# Reading a nanobody interface on a HEPN domain protein

The target is a HEPN domain-containing protein from Ilyomonas limi, and the sequence used may be just one domain of it. The binder is a 119-residue nanobody.

Target sequence: MGAVSRMYYVCFHTTLALLLTKDITPKTHKGALTELHKDFVLEGGFDKAKADSYKTLMQESQESDYGDFMAMTREEADQLLLSAKEYINYITSLLTSP

Starting nanobody: QVQLVESGGGLVQAGGSLRLSCAASGSITNVKATGWYRQAPGKQRELVATILGNGLPFYADSVKGRFTISRDNAKNTVYLQMNSLKPEDTAVYYCRHLILRDGEIYIYWGQGTQVTVSS

A model of the two together, with the target as the first chain:
Amino acid sequence: MGAVSRMYYVCFHTTLALLLTKDITPKTHKGALTELHKDFVLEGGFDKAKADSYKTLMQESQESDYGDFMAMTREEADQLLLSAKEYINYITSLLTSP
Amino acid sequence: QVQLVESGGGLVQAGGSLRLSCAASGSITNVKATGWYRQAPGKQRELVATILGNGLPFYADSVKGRFTISRDNAKNTVYLQMNSLKPEDTAVYYCRHLILRDGEIYIYWGQGTQVTVSS
């Protein structure tokens, strides 16, 4: 519940940092996803599966915040948290010298 | 305080080449991306090229195939090699560092270097 929302916030902020490397400053969560696809996935150099993971995290975090989180199983929450960690690590790998 | 210093600008004939350099005046670490921007008179500043911390480059369509961005980690310097220059490339060129430190984004701009391409 709170852990999924906090981890999504980190993913969102990390995505904003990546978008800023191309001078893109979206104003909404959906805007950030749209720009990620347009300017990174479609342009190359960004794994589409990771963008799909971000989309899922965004959708599940929004449903959790509006009262649907009580239907989420522990297994579902654990999978989302793992996916969030993998997403953050992926973005960090793009922004860090080897 | 850290300052970025661009160099390598000047006057060149169309078809010519220039290499711009962007170096920090102070100790700067954790640069996550460096971008080259340009601003022609009466126009808005536009992104020309960016290089991510892992070395992945991106280019504006107007310069693809002609410009190359690169980084020399030993010198902490980012370069923009500009080949096949056209009069429409005339602008003041700025570098920008994006830094993440303690979860915060910091942006540093240089003062700019003039590039003039004569026909």

The site takes in helical target residues around Thr21, Phe40 and Leu94, along with loop residues Asp23, Glu43 to Gly45, and Thr96 to Pro98. Numbering runs sequentially along each chain and follows no antibody scheme.

Nothing here is measured in a lab: the structures are computed, as is the score that decides each outcome. Each mutant carries one substitution and is compared with the reference, the best design so far, beginning with the starting nanobody.

## The CDR1 and CDR2 loops

Problem 1. Binder Gly53, in CDR2, hydrogen-bonds through its backbone to target Ser97. What does G53D do?

Solution. The mutant is far inferior by the score and has no reliable pose. With the two backbones so close, there is probably little room for a charged side chain.

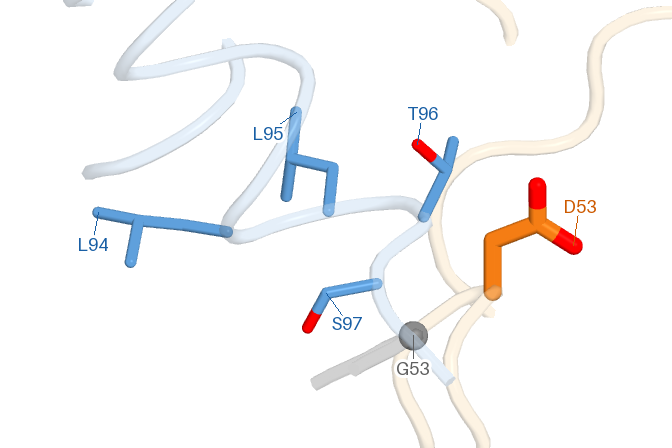
G53D beside target Leu94 to Ser97, with old side chains gray, new ones orange and target residues blue in all close-ups. In every panel, a dashed line is a polar contact in that particular model; a bond that most other predictions lack is treated as absent in the text.

Problem 2. Binder Lys32, in CDR1, rests against target Leu95. How does K32T fare?

Solution. The score is about level, and the reference stays. The nanobody docks differently, however, with Thr32 hydrogen-bonded to target His13, so a similar score need not mean a similar interface.

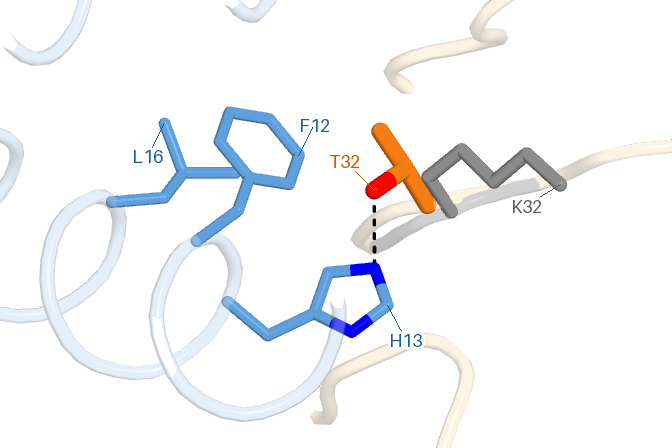
K32T near target Phe12, His13 and Leu16, with the old binder laid onto the new pose.

Problem 3. Binder Phe58, in CDR2, lies against target Lys22 and Phe40. What follows from F58E?

Solution. By the score this mutant is much inferior, and it finds no convincing placement. Glutamate might pair with the lysine, but it likely makes a poor cover for Phe40 and the lysine's hydrocarbon stem.

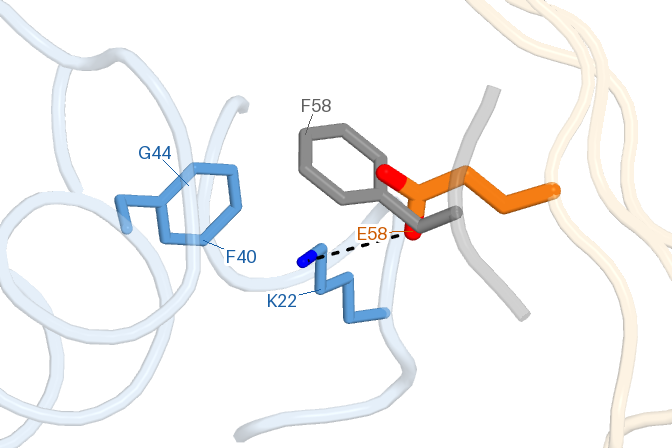
F58E with target Lys22, Phe40 and Gly44.

Problem 4. Binder Asn54, in CDR2, touches target Leu94, and their backbones share a hydrogen bond. What is the effect of N54I?

Solution. The result is far inferior by the score, with the docking left uncertain. Isoleucine branches right next to the backbone, which may distort the turn that presents the bond.

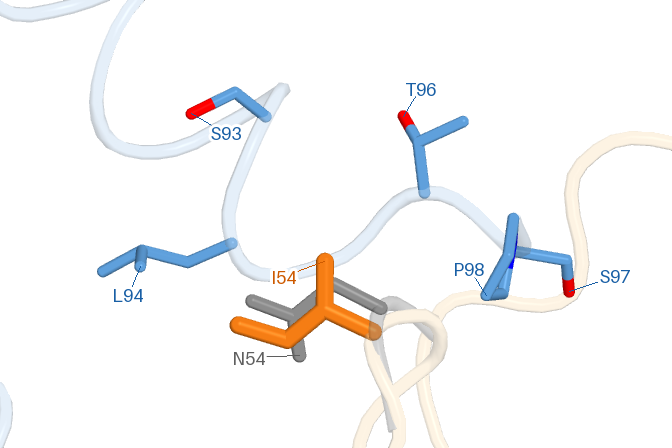
N54I among target Ser93, Leu94 and Thr96 to Pro98.

Problem 5. N54F puts a ring at the same binder position, where asparagine meets target Leu94. How does it compare?

Solution. It too is greatly inferior by the score and lacks a dependable pose. The ring is plausibly too large for this close approach, even with a hydrophobic neighbor.

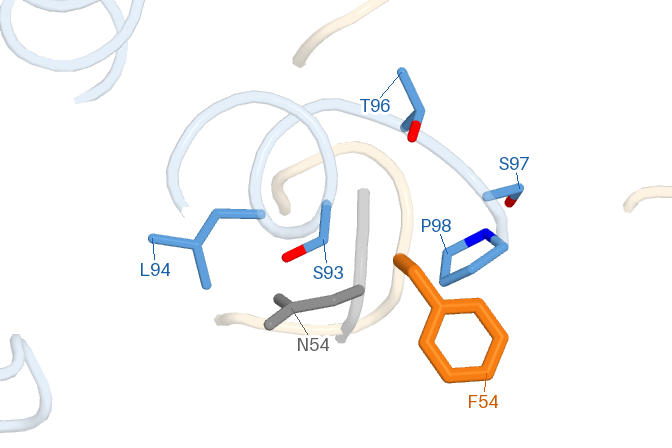
N54F among target Ser93, Leu94 and Thr96 to Pro98.

Problem 6. Binder Thr50, in CDR2, hydrogen-bonds to the backbone of target Thr21. What happens with T50D?

Solution. The score marks it as far inferior, and no trustworthy complex emerges. The threonine hydroxyl probably donates to a backbone carbonyl, which a charged aspartate cannot do.

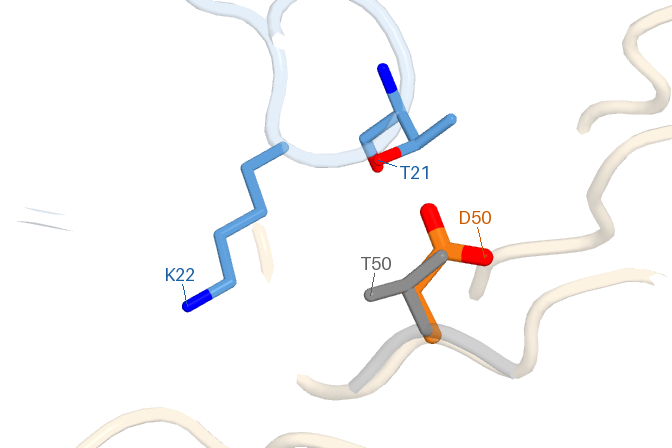
T50D by target Thr21 and Lys22, with the mutant laid onto the reference pose.

Problem 7. N54S shortens the binder asparagine that touches target Leu94 and bonds with it backbone to backbone. Where does this mutant stand?

Solution. It is far superior by the score and becomes the reference. Ser54 keeps both contacts and adds a second hydrogen bond to the Leu94 backbone. Elsewhere, binder Arg45 gains a salt bridge to target Asp23, while binder Gly53 loses one bond to target Ser97. A small hydroxyl side chain seems to reach the helix end without crowding it.

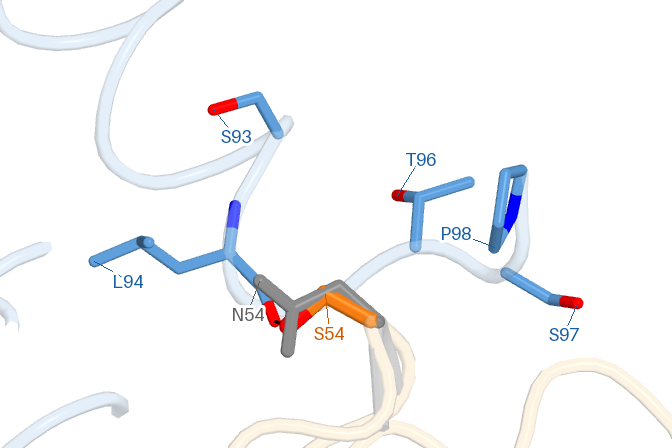
N54S among target Ser93, Leu94 and Thr96 to Pro98.

Problem 8. In the reference, which now carries Ser54, binder Lys32 contacts target Leu95. What does K32Q bring?

Solution. The mutant is much inferior by the score. It adopts another pose, in which Gln32 touches target Phe12 and His13 and hydrogen-bonds to the latter. Threonine also bonded to His13 without such a penalty, though on a different reference, so these contacts do not explain the drop.

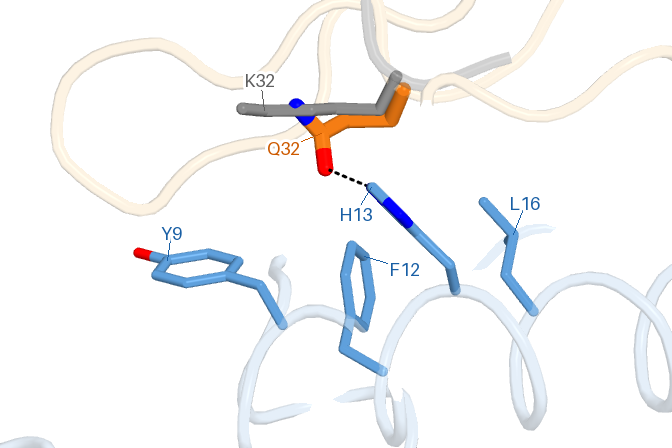
K32Q near target Tyr9, Phe12, His13 and Leu16, with the old binder laid onto the new pose.

## CDR3 and the flanks of CDR2

Problem 9. Binder Arg96, in CDR3, forms a salt bridge with target Asp23 and hydrogen-bonds to the backbone of target Leu20. How does R96W perform?

Solution. Far inferior by the score, it cannot be placed with confidence. Tryptophan lacks the positive charge and flexible reach that likely let arginine serve both partners.

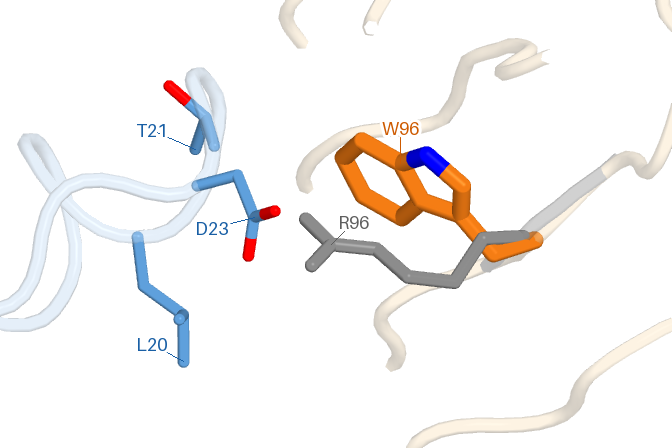
R96W by target Leu20, Thr21 and Asp23, with the mutant laid onto the reference pose.

Problem 10. Binder Leu56, in CDR2, sits against target Gly45. What comes of L56F?

Solution. The substitution is heavily inferior by the score. Phe56 still touches Gly45, but the salt bridge from binder Arg45 to target Asp23 disappears. The rigid ring may nudge the nanobody, although the local contacts show no clear cause.

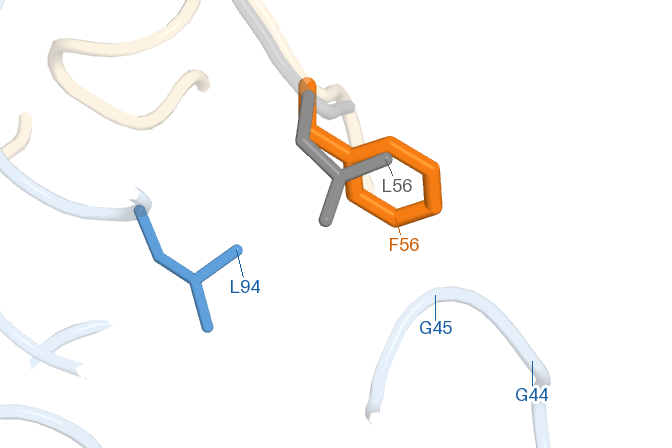
L56F with target Gly44, Gly45 and Leu94.

Problem 11. Binder Leu52, in CDR2, nestles against target Thr21, Leu94 and Leu95. What does L52E do there?

Solution. By the score it is far inferior, and its pose is unresolved. Burying a carboxylate in this largely nonpolar patch would probably cost hydration with little in return.

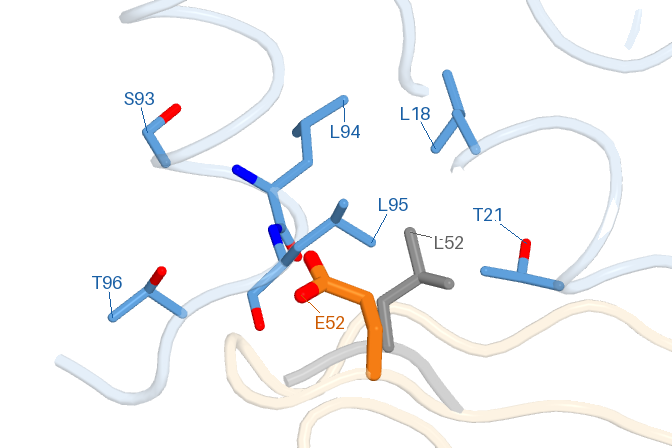
L52E by target Leu18, Thr21 and Ser93 to Thr96, with the mutant laid onto the reference pose.

Problem 12. Binder Ile105, in CDR3, touches target Ala17 and Leu20. How does the isomer swap I105L turn out?

Solution. The score finds it far superior, making it the new reference. Leu105 touches only Ala17, but binder Lys32 gains a hydrogen bond to target Thr96, and binder Arg96 now also packs against target Asp23. Moving the branch point may let the whole nanobody settle better, since the new contacts all lie elsewhere.

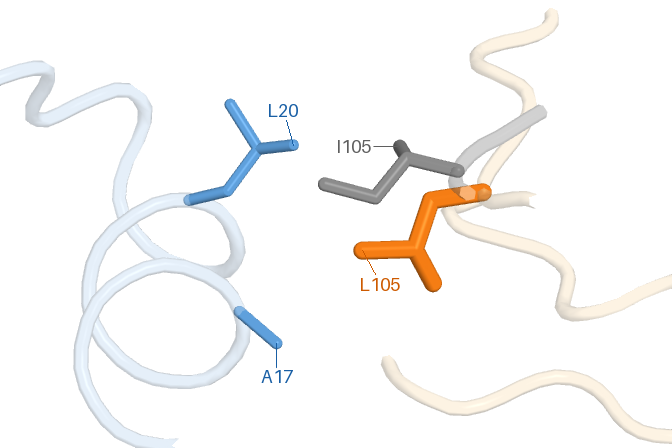
I105L with target Ala17 and Leu20.

Problem 13. The reference now holds Ser54 and Leu105, and its Leu56 still meets target Gly45. What is the result of L56T?

Solution. This mutant is much inferior by the score. Thr56 only grazes target Leu94, and binder Leu52 loses contact with target Leu95. Threonine appears too short to span the gap to Gly45.

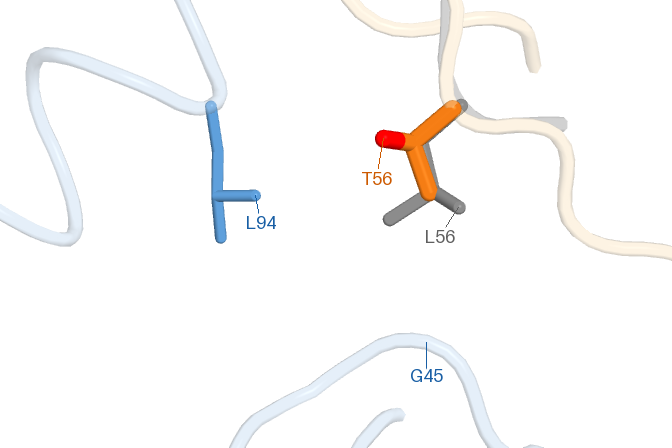
L56T with target Gly45 and Leu94.

Problem 14. L56S places a still smaller residue where the binder's leucine touches target Gly45. How does it rank?

Solution. It is also far inferior by the score. Ser56 makes no lasting contact, and the pose shifts. Binder Tyr37 and Leu47 gain contacts with target Asp23, and binder Lys32 trades its hydrogen bond to target Thr96 for packing. Binder Ala33 and Leu52 let go of target Thr21 and Leu94, respectively. Taken together, the three substitutions at position 56 suggest that leucine's length and shape steady the pose.

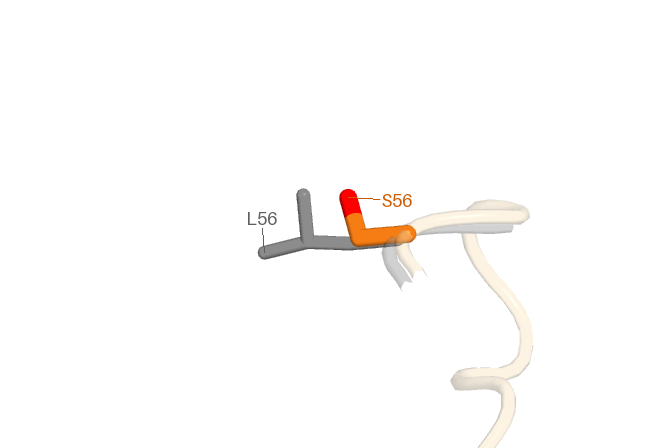
L56S with the old binder laid onto the new pose and no target residue near enough to draw.

## Around target Thr21 and the C-terminal helix

Problem 15. Binder Phe58 now contacts target Lys22, Phe40 and Glu43. What does F58M change?

Solution. The two are roughly equal by the score, so the reference is kept. Met58 holds Lys22 and Phe40 but not Glu43, and binder Leu52 slips off target Leu95. Set beside the glutamate result, this suggests that nonpolar bulk matters more than a ring.

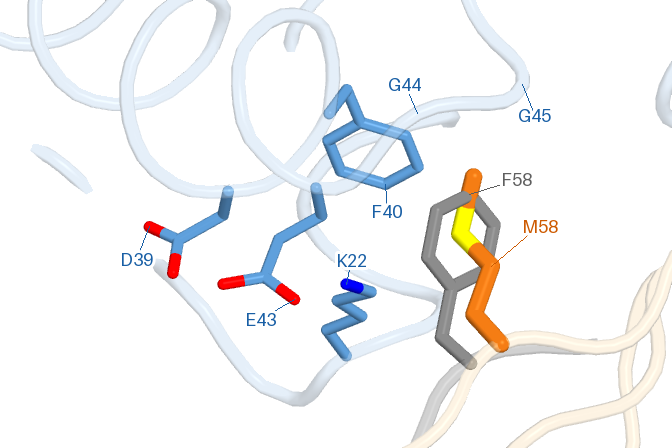
F58M with target Lys22, Asp39, Phe40 and Glu43 to Gly45.

Problem 16. Binder Ser54 touches target Leu94 and makes two hydrogen bonds to its backbone. What happens when S54T adds a methyl group?

Solution. The mutant is far inferior by the score, with no credible docking. Threonine keeps the hydroxyl but branches like isoleucine, so the position likely needs a compact residue with no branch beside the backbone.

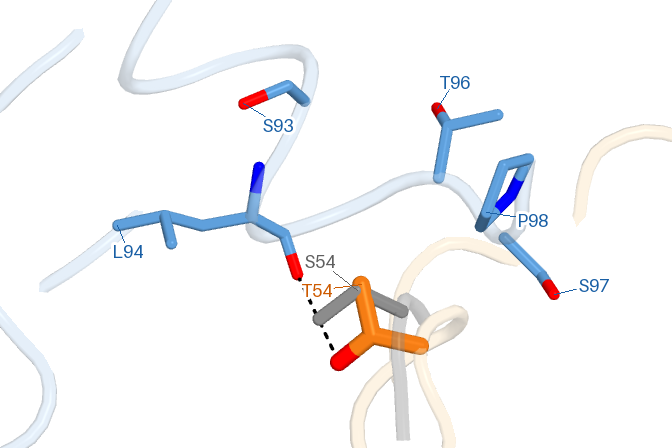
S54T among target Ser93, Leu94 and Thr96 to Pro98.

Problem 17. Binder Leu98, in CDR3, leans on target Leu20 and Thr21. How does L98Y do?

Solution. The score rates it greatly inferior. Tyr98 keeps both contacts, reaches target Ala17 and hydrogen-bonds to its backbone. However, binder Thr50 loses its bond to target Thr21, binder Leu52 leaves target Leu95, and binder Arg96 stops packing against target Asp23. The larger ring may prop the interface open.

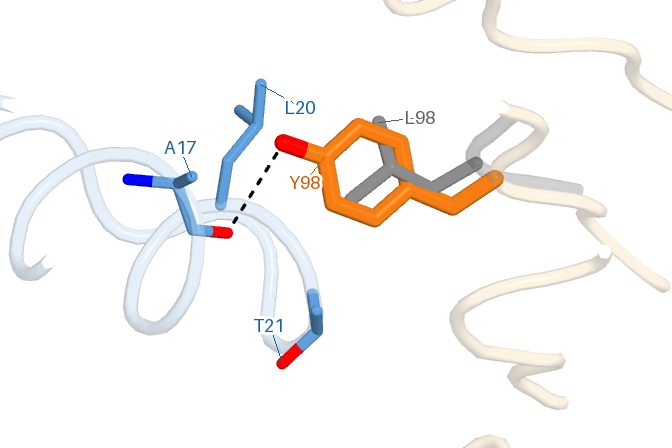
L98Y with target Ala17, Leu20 and Thr21.

Problem 18. Binder Lys32 touches target Leu95 and hydrogen-bonds to target Thr96. What is the outcome of K32L?

Solution. The score hardly moves, and the reference stands. Leu32 retains the Leu95 contact without the hydrogen bond, which suggests that neither that bond nor the charge is essential.

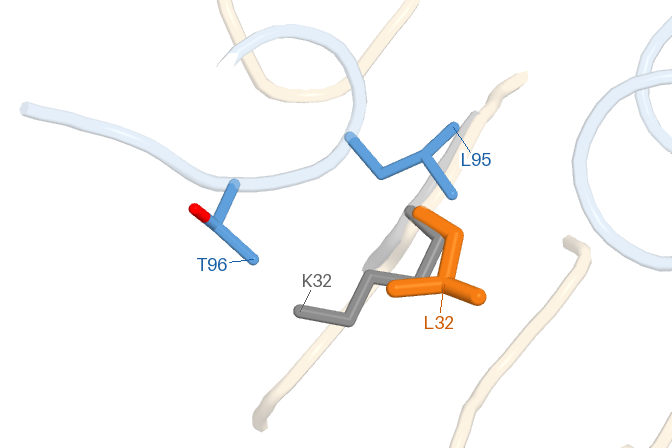
K32L with target Leu95 and Thr96.

Problem 19. Binder Thr50 bonds to the backbone of target Thr21 and touches target Lys22. What does T50L yield?

Solution. It is far inferior by the score, and no settled pose appears. Leucine, like charged aspartate, has no side-chain donor, and its bulk may also crowd the target backbone.

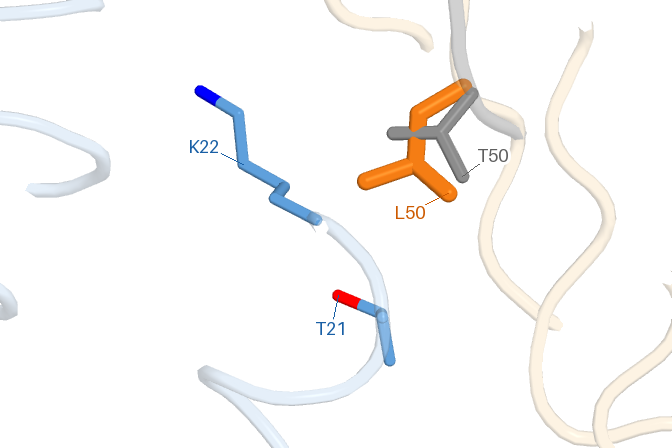
T50L by target Thr21 and Lys22, with the mutant laid onto the reference pose.

## The whole interface

The best design carries N54S and I105L. It is far superior to the start by the score and has a confidently predicted interface, though whether it really binds is unknown.

Final nanobody: QVQLVESGGGLVQAGGSLRLSCAASGSITNVKATGWYRQAPGKQRELVATILGSGLPFYADSVKGRFTISRDNAKNTVYLQMNSLKPEDTAVYYCRHLILRDGELYIYWGQGTQVTVSS

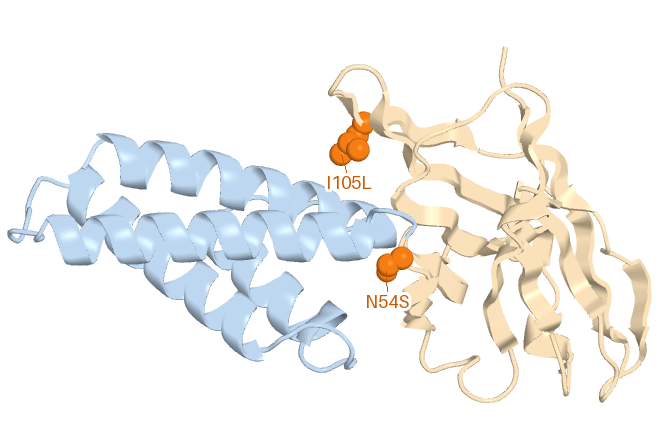
The final complex, with the target pale blue, the binder pale orange and the side chains that differ from the start as orange spheres.

At the target's C-terminal helix end, the predictions favor a close backbone approach, with glycine at binder position 53 and serine at 54 bonding to target Leu94. They also favor a hydroxyl at binder position 50 for the backbone of target Thr21, and arginine at binder position 96 for target Asp23 and the Leu20 backbone. Binder Arg45 and Lys64 add modelled salt bridges to target Asp23 and Glu43, but neither is tested by substitution.

Around these polar anchors, the predictions favor well-fitted nonpolar side chains. Leucine suits binder position 52 against target Thr21, Leu94 and Leu95, position 56 against Gly45, position 98 against Leu20 and Thr21, and position 105 against Ala17. Phenylalanine or methionine at binder position 58 covers target Lys22 and Phe40, and lysine or leucine at 32 serves target Leu95.

The predictions argue against acidic residues at binder positions 50, 52, 53 and 58, leucine at 50, threonine or isoleucine at 54, and aromatic rings at 54, 56, 96 and 98. They also disfavor short polar residues at 56 and glutamine at 32. A new local contact is expected to help only if the rest of the interface stays well seated.